Side-chain swaps in a nanobody designed against an acyl carrier protein

The target was an acyl carrier protein from Nocardioides glacieisoli: MRPSLTTAGAVPGARLDSALGRDQKSPARKGTSPMDEFLQFVAEIFEVDVSAISPDTRYGEIPEWDSLMHLRLIGEIEERYEVELPLDDASDIQTLRDFYALTQA

The starting nanobody, numbered sequentially along its chain, was: QVQLQESGGGLVQAGGSLRLSCAASGTTFRIPVMGWYRQAPGKEREFVATISDGGLTLYADSVKGRFTISRDNAKNTVYLQMNSLKPEDTAVYYCAVLEKGSGYTPYWGQGTQVTVSS

Backbone model:
């Protein structure tokens, strides 16, 4: 009389690889600086993808930023940021960084 | 619909002066930007000067110190005072405006001829 039940109780080795998974959080919160928000606003006015511009983008460098747009941008930025840009001459602004810096008065 | 009426073009000798005017009508909305462009025969239309309703100006390098843009907001009229005219200033001069109520769509005048003889 030998009732023999072989129980194969193999416990697999612990795996740690899934504990290091990247969480997919709401993307709307991270990585959006005031400069990034400014560039997104300008890209909407230009009707371009934000990847087509940068803080170093210059007046006249892209076709969308011509002389009419230059003065339009001044007005739209003043409205959006509720400021009067302290300019004597619109040619004092040459880059998007210059525009952004003027909003921070 | 914005309507633009230009005047003041003509024939002038080099070194002379002309004053262009452009009156905008047909709107009660603000006109934040007014300006002047020009086109010489066989060339692309090029920027000359623009002015905001707050008086901020922008000039092409080729006209700085010789041309002065101004506007009368009560009359919705933009002016271009052109001094020390040169033969290379010969072109059709176009008035342009941006009206805020139309989503900043540009309106263009019919153009006025400026001819500078040497």
């Amino acid at each position: 009389m030998r009732p023999s039940l072989t129980t194969a109780g193999a416990v697999p080795g612990a795996r740690l690889d899934s504990a290091l998974g990247r969480d997919q959080k709401s993307p709307a919160r991270k990585g959006t600086s005031p400069m990034d928000e400014f560039l997104q606003f300008v890209a909407e006015i230009f009707e371009v993808d934000v990847s087509a511009i940068s803080p170093d983008t210059r007046y006249g460098e892209i076709p969308e930023w011509d002389s009419l747009m230059h003065l339009r941008l001044i007005g739209e930025i003043e409205e959006r940021y509720e400021v009067e840009l302290p300019l004597d001459d619109a040619s004092d602004i040459q880059t998007l960084r210059d525009f952004y810096a003027l909003t921070q008065a | 619909q914005v309507q633009l009426q230009e005047s003041g073009g003509g024939l002038v000798q080099a070194g002379g002066s002309l004053r262009l005017s452009c009156a905008a009508s047909g709107t009660t909305f603000r006109i934040p930007v007014m300006g002047w462009y020009r086109q010489a025969p066989g060339k692309e239309r090029e920027f000359v000067a623009t002015i905001s309703d707050g008086g901020l100006t922008l000039y092409a390098d080729s006209v700085k110190g010789r041309f002065t843009i101004s506007r009368d907001n009560a009359k919705n009229t933009v002016y271009l005072q052109m001094n020390s005219l040169k033969p290379e200033d010969t072109a059709v001069y176009y008035c342009a405006v941006l009206e805020k109520g139309s989503g900043y769509t540009p309106y263009w005048g019919q153009g006025t001829q400026v001819t500078v003889s040497s």

All structures and binding changes described here were predicted computationally, not measured.

The first candidate swapped the binder's leucine 56 to serine in CDR2 and leucine 98 to asparagine in CDR3. Leu56 had rested against the target's Ile74, Leu87 and Ala90, and Leu98 against its Leu68 and Arg72. The variant was predicted to lose affinity, so the starting design remained the parent. No reliable complex emerged, perhaps because polar side chains covered these largely hydrophobic surfaces poorly.

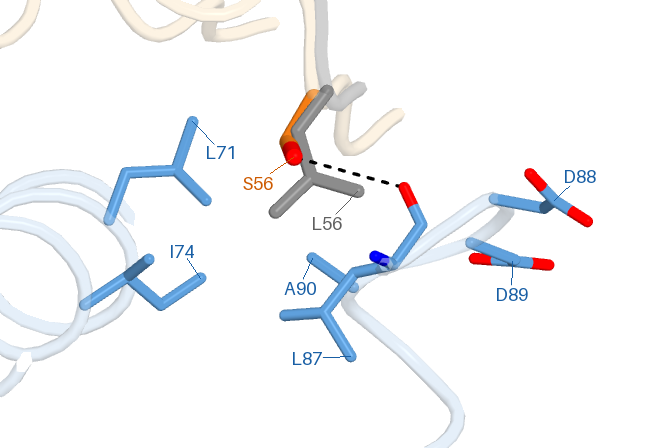
Leucine 56 to serine near target Ile74, Leu87 and Ala90, with the old side chain gray, the new one orange and target residues blue. These views use one predicted model apiece and draw its polar contacts as dashes; some don't hold up in repeat predictions, and the text doesn't count them.

The next candidate changed isoleucine 51 to methionine, serine 52 to leucine and leucine 56 to isoleucine, all in CDR2. Ile51 and Ser52 had grazed target Leu71, beside the patch held by Leu56. These swaps made little difference to predicted binding, and were not kept. In a different pose, Leu52 and Ile56 both met target Leu87 while Met51 made no lasting contact, suggesting an even trade of hydrophobic surface.

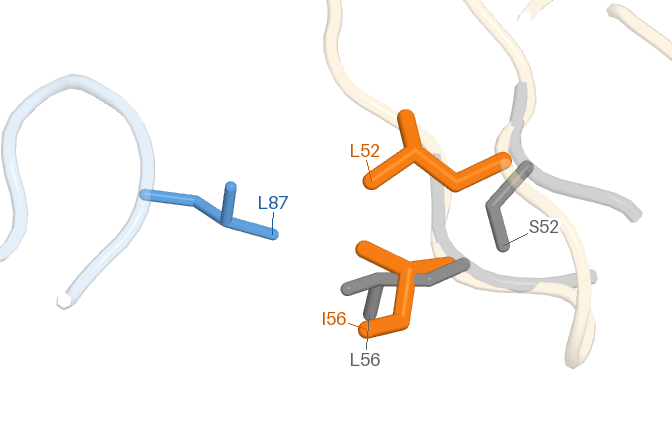
Leucine 56 to isoleucine and serine 52 to leucine beside target Leu87, with the old binder laid onto the new pose.

Glycine 54 to aspartate, at a CDR2 position without stable contacts, was then paired with leucine 56 to isoleucine, over target Ile74, Leu87 and Ala90. This candidate was predicted to bind better than the parent, and replaced it. Ile56 kept those partners and added Leu71. The binder's Leu58 also reached target Tyr59 and Leu71, and Thr57 gained a backbone hydrogen bond to target Asp88. Closer seating of CDR2 may have outweighed the like charges of Asp54 and target Glu78, though neither swap could be credited alone.

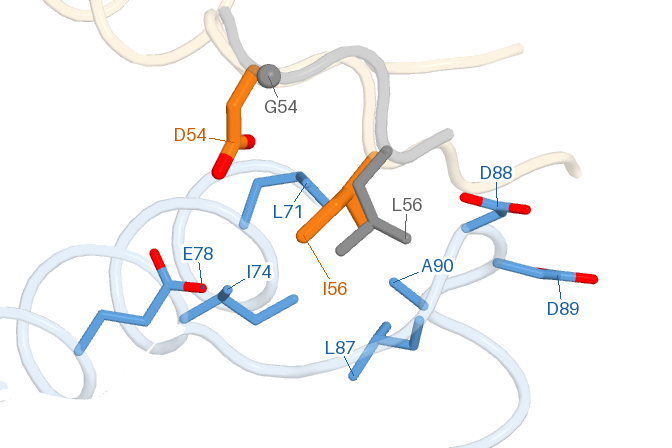
Leucine 56 to isoleucine and glycine 54 to aspartate near target Leu71, Ile74, Glu78 and Leu87.

On this new parent came valine 33 to isoleucine in CDR1, isoleucine 56 to asparagine, and tyrosine 104 to glutamine in CDR3. Val33 had touched target Leu71, Ile56 the hydrophobic patch, and Tyr104 the helical Arg72 and Glu76. Predicted binding was severely impaired. The pose changed, with Ile33 on target Ser67, Leu68 and Leu71, Gln104 on His70, and Asn56 only brushing Leu68. Two anchors had apparently been lost together.

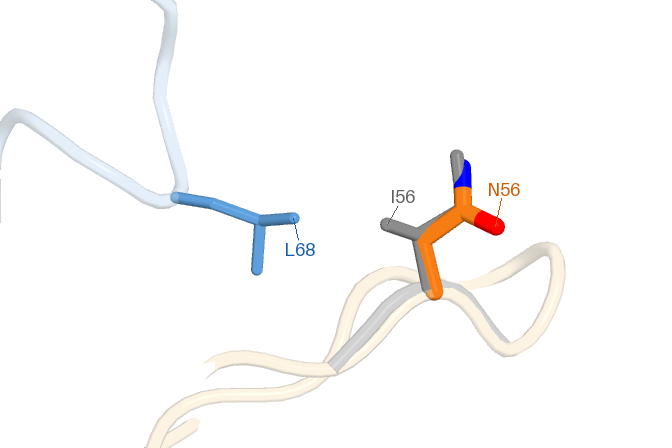
Isoleucine 56 to asparagine near target Leu68, with the old binder laid onto the new pose.

Another candidate combined valine 33 to leucine, leucine 58 to valine and tyrosine 104 to methionine. Val33 had met target Leu71, Tyr104 had met Arg72 and Glu76, and Leu58 in CDR2 had spanned Tyr59, Ser67, His70, Leu71, Ala90 and Ser91. The binder was expected to be far looser than the parent. No dependable pose was found, hinting that shape mattered as well as hydrophobicity.

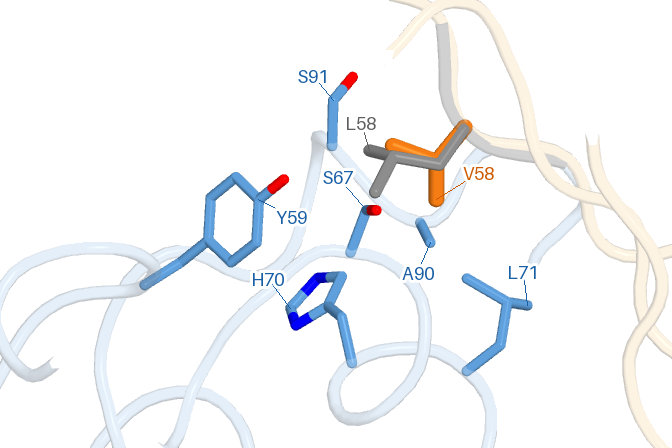
Leucine 58 to valine near target Tyr59, His70 and Ala90, with the variant laid onto the parent's pose.

Threonine 50 to proline and serine 52 to aspartate altered CDR2 residues bordering target Leu71, while tyrosine 104 to tryptophan enlarged the ring on Arg72 and Glu76. Computed affinity fell sharply. Pro50 touched target Ser67 and Leu71, Asp52 lay against Leu71, and Trp104 kept only Arg72. The salt bridge from binder Lys100 to target Glu79 vanished. A charge against leucine, or proline in a strand, may have been costly.

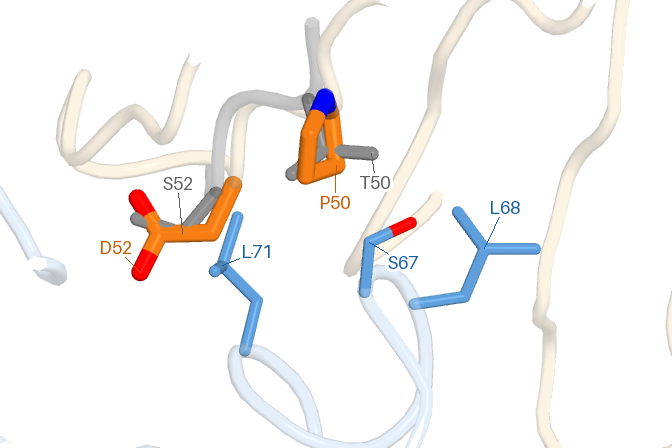
Threonine 50 to proline and serine 52 to aspartate near target Ser67, Leu68 and Leu71.

Leucine 58 to isoleucine, at the broad CDR2 contact, accompanied lysine 100 to phenylalanine and threonine 105 to aspartate in CDR3. Lys100 had paired with target Glu79, and Thr105 had no regular partner. The candidate was expected to lose affinity. As the pose shifted, Ile58 retained only target His70, Leu71 and Ala90, Phe100 met Arg72, and Asp105 stayed free. Ile56 and Thr57 also lost contacts, suggesting that CDR2 had loosened.

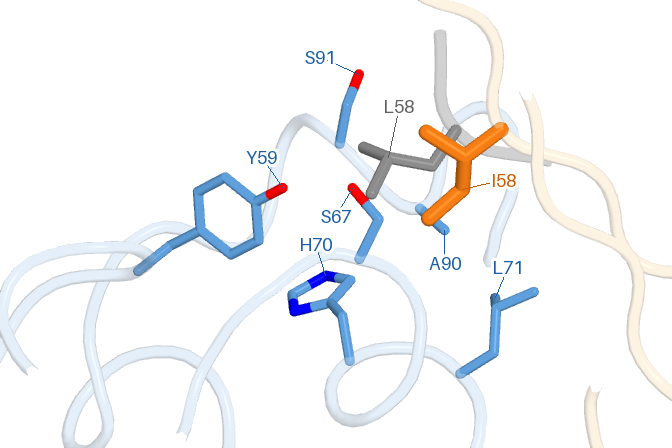
Leucine 58 to isoleucine among target Tyr59, Ser67, His70, Leu71, Ala90 and Ser91.

Aspartate 54 to glycine removed the charge near target Glu78, and tyrosine 104 to phenylalanine removed the hydroxyl from the ring on Arg72 and Glu76. Together they greatly impaired modelled binding. Phe104 kept both partners, although the pose shifted and the binder's Lys100 lost its salt bridge. The contacts did not explain so large a drop.

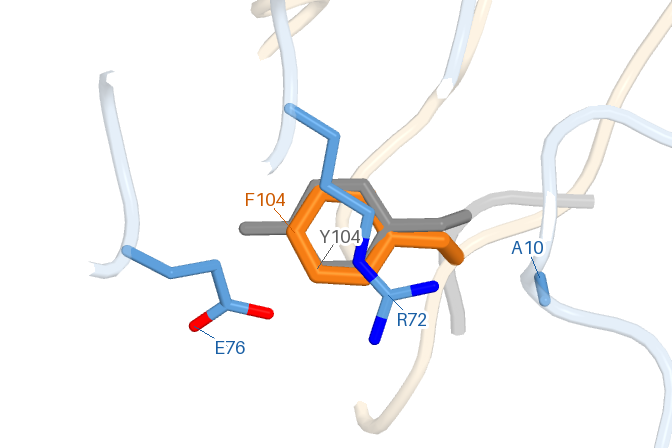
Tyrosine 104 to phenylalanine beside target Arg72 and Glu76, with the old binder laid onto the new pose.

The same positions, facing target Glu78 and the Arg72 helix, next received aspartate 54 to serine and tyrosine 104 to histidine. This candidate was predicted to bind worse than the parent. Ser54 skimmed Glu78, while His104 moved to target Glu64 and hydrogen-bonded to the Phe46 backbone. The binder's framework Tyr37 lost its hydrogen bond to target Ser67, so the new contacts apparently came at a price.

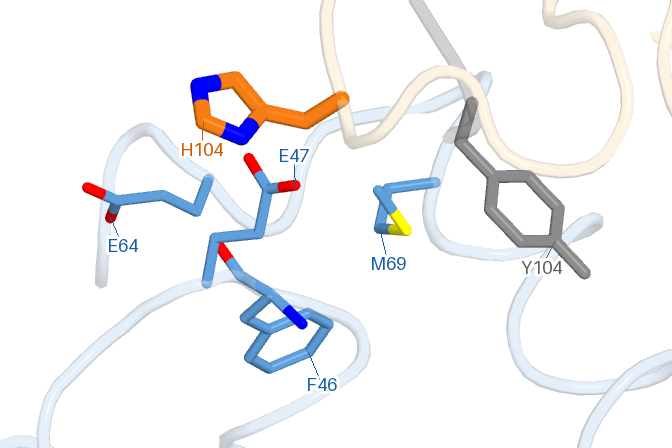
Tyrosine 104 to histidine near target Phe46 and Glu64, with the old binder laid onto the new pose.

Isoleucine 56 to valine shortened the side chain on the hydrophobic patch, and tyrosine 104 to arginine put a positive charge opposite target Arg72. Modelled binding was impaired. Val56 held only target Leu87 and Ala90. Arg104 relocated to Phe46, Glu47, Glu64 and Met69, forming a salt bridge with Glu47. This seemingly did not offset the lost packing and the broken bond from binder Tyr37 to Ser67.

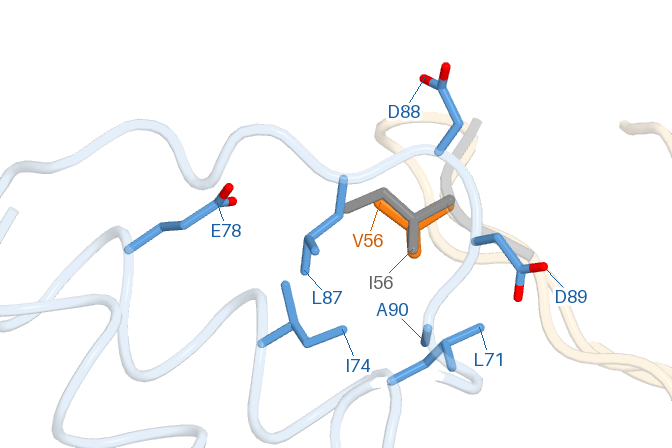
Isoleucine 56 to valine near target Leu71, Ile74, Leu87 and Ala90.

Valine 33 to isoleucine, leucine 58 to arginine and lysine 100 to arginine altered the contacts with target Leu71, the surface around His70, and Glu79, respectively. The binder was computed to be much looser than the parent. It found no convincing pose, possibly because a long charged side chain could not fit where Leu58 had.

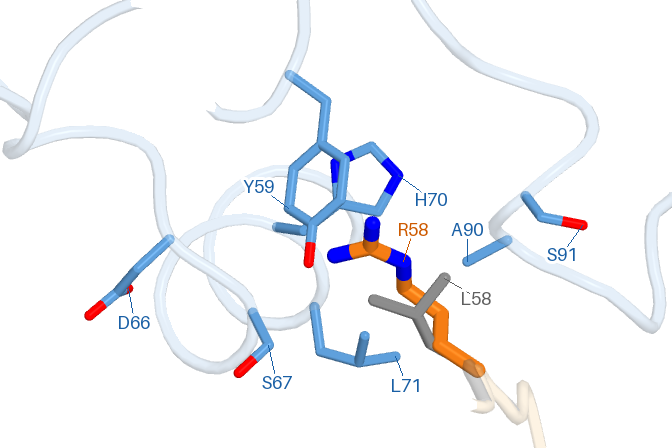
Leucine 58 to arginine near target His70, Leu71 and Ala90, with the variant laid onto the parent's pose.

Serine 52 to isoleucine and leucine 58 to tryptophan enlarged one residue at the edge of target Leu71 and another reaching from Tyr59 to Ser91. Predicted affinity decreased. Ile52 met target Leu71, Leu87 and Asp88, while Trp58 touched Leu71 and Ala90 and hydrogen-bonded to Ser91. The bulk may have displaced the binder, whose Tyr37 and Ile56 lost target Ser67 and Ile74, respectively.

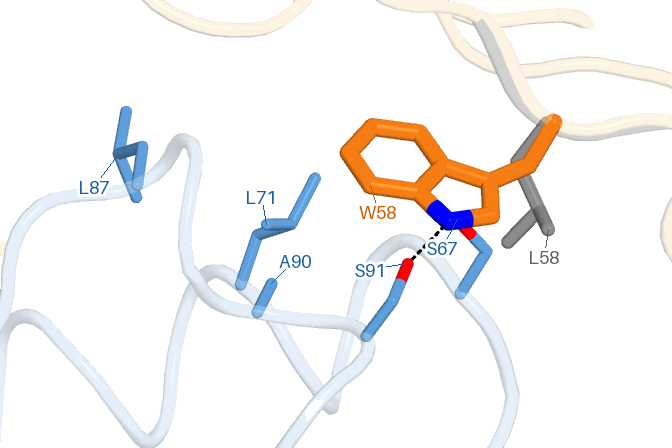
Leucine 58 to tryptophan near target Leu71, Ala90 and Ser91, with the old binder laid onto the new pose.

Isoleucine 56 to arginine, on the hydrophobic patch, was tried with tyrosine 104 to glutamine, on target Arg72 and Glu76. The variant lost affinity in the prediction. Arg56 kept target Ile74, formed a salt bridge with Glu78 and bonded to the Leu85 backbone, while Gln104 moved to Glu47. In the shifted pose, binder Thr57 lost its backbone bonds to Asp88 and Ala90, which may have outweighed the new charge pair.

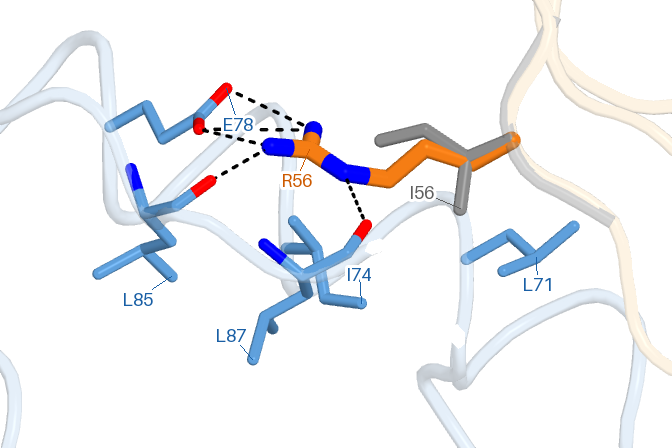
Isoleucine 56 to arginine near target Ile74, Glu78 and Leu85, with the old binder laid onto the new pose.

Isoleucine 56 to proline and threonine 57 to isoleucine changed the patch contact and its neighbour, whose backbone paired with target Asp88 and Ala90. These swaps were expected to weaken binding drastically. No credible complex was obtained; proline may have distorted the backbone needed for that pairing.

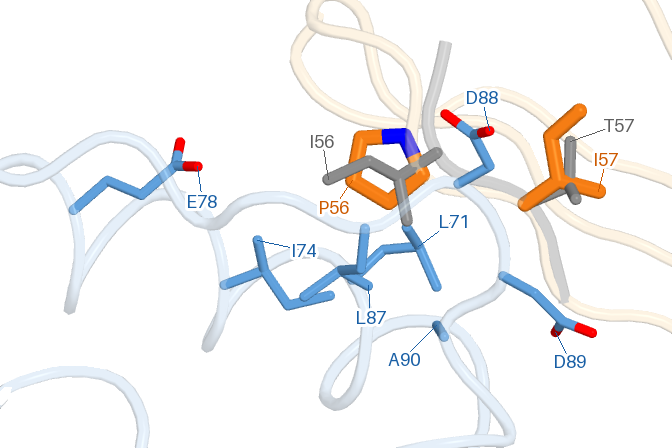
Isoleucine 56 to proline and threonine 57 to isoleucine near target Leu87, Asp88 and Ala90, with the variant laid onto the parent's pose.

Threonine 57 to tyrosine, at the same backbone pairing, came with threonine 105 to arginine and proline 106 to aspartate in CDR3. Thr105 had been free, and Pro106 had just reached target Leu68. This candidate was predicted to bind far better, and became the parent. Tyr57 preserved the backbone bonds and laid its side chain against the target's loop residues Asp88 and Asp89. Arg105 and Asp106 made no persistent contact, so the ring offered the simplest explanation, although indirect CDR3 effects remained possible.

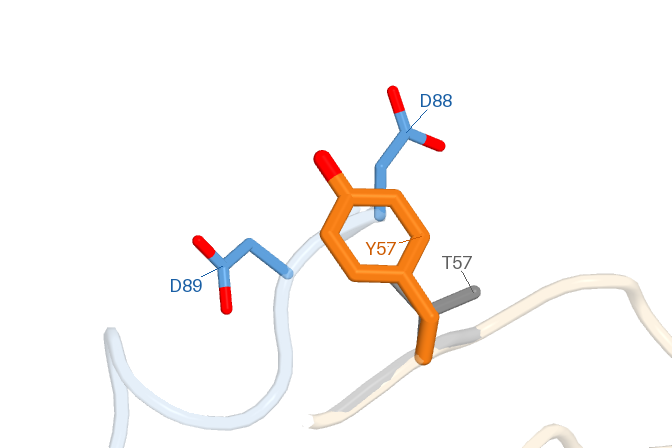
Threonine 57 to tyrosine beside target Asp88 and Asp89.

The following candidate carried isoleucine 56 to lysine, alanine 96 to tryptophan and tyrosine 104 to glutamate. Ile56 had covered target Ile74, Leu87 and Ala90, Tyr104 had met Arg72 and Glu76, and Ala96 in CDR3 had no steady partner. Predicted binding was badly impaired. No pose could be trusted, plausibly because both anchors had become charged.

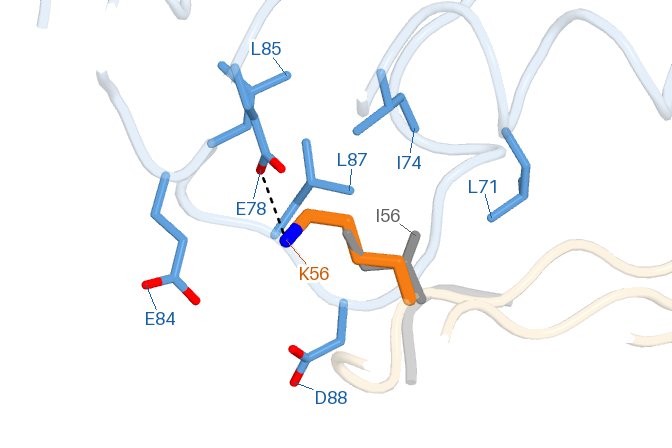
Isoleucine 56 to lysine near target Ile74, Glu78 and Leu87.

Isoleucine 56 to valine, tyrosine 57 to histidine and leucine 58 to tryptophan replaced the CDR2 stretch gripping the target's Leu87 to Ser91 and the adjacent helix. The binder was modelled as far looser than the parent. Val56 kept only target Leu87, His57 disengaged, and Trp58 touched Tyr59, Ser67 and His70. Losing the backbone pairing probably contributed.

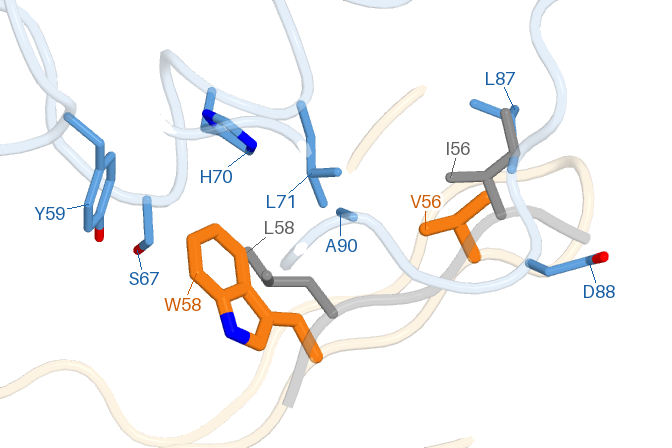
Leucine 58 to tryptophan and isoleucine 56 to valine near target Tyr59, His70 and Leu87.

Arginine 30 to lysine, at a CDR1 position without stable contacts, accompanied tyrosine 104 to leucine, over target Arg72 and Glu76. Computed affinity decreased. Lys30 stayed free and Leu104 touched only Arg72, although binder Lys100 gained a salt bridge to Glu76. The smaller side chain presumably covered the helix less well.

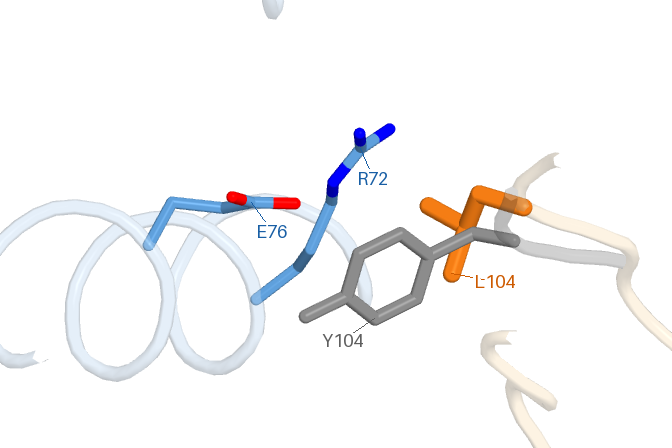
Tyrosine 104 to leucine beside target Arg72 and Glu76.

Tyrosine 57 to threonine removed the ring from target Asp88 and Asp89, while leucine 58 to isoleucine reshaped the broad neighbouring contact. The variant was predicted to lose much affinity. Thr57 kept only its backbone bond to target Ala90, and Ile58 lost Tyr59, Ser67 and Ser91. Both losses may have mattered, as neither swap was isolated.

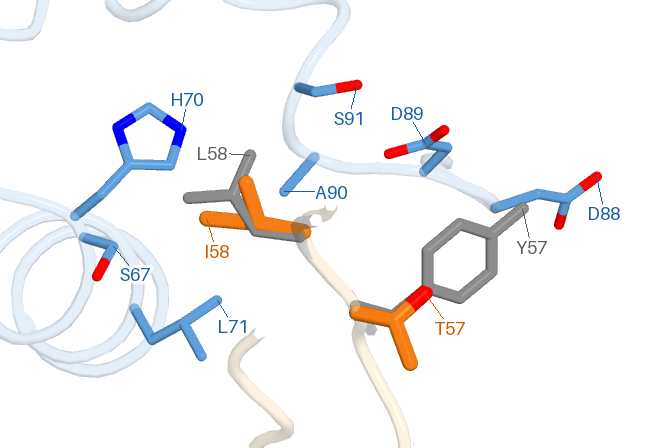
Leucine 58 to isoleucine and tyrosine 57 to threonine near target Ser67, Asp88, Asp89 and Ser91.

The best design overall thus carried glycine 54 to aspartate, leucine 56 to isoleucine, threonine 57 to tyrosine, threonine 105 to arginine and proline 106 to aspartate. It had a confidently modelled interface and was predicted to bind far better than the start.

Its sequence was: QVQLQESGGGLVQAGGSLRLSCAASGTTFRIPVMGWYRQAPGKEREFVATISDDGIYLYADSVKGRFTISRDNAKNTVYLQMNSLKPEDTAVYYCAVLEKGSGYRDYWGQGTQVTVSS

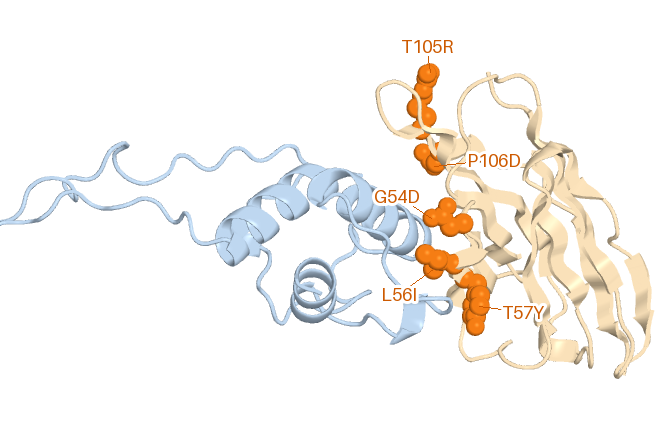
The final complex, with the target pale blue, the binder pale orange and side chains differing from the start as orange spheres.

For this target, the predictions favored a closely fitted CDR2. They preferred isoleucine at binder position 56 over target Ile74, Leu87 and Ala90, tyrosine at 57 along Asp88 and Asp89 with its backbone pairing intact, and leucine at 58 between Tyr59, the His70 helix and Ser91. The binder's Val33, Tyr37, Phe47 and Leu98 covered the helical face from target Ser67 to Arg72, and Tyr104 lay on Arg72 and Glu76. Every candidate replacing Leu58 or Tyr104 fared worse, though always alongside other swaps. The predictions also disfavored designs with polar, charged, smaller or proline residues at 56, and new salt bridges gained at the expense of packing or backbone hydrogen bonds.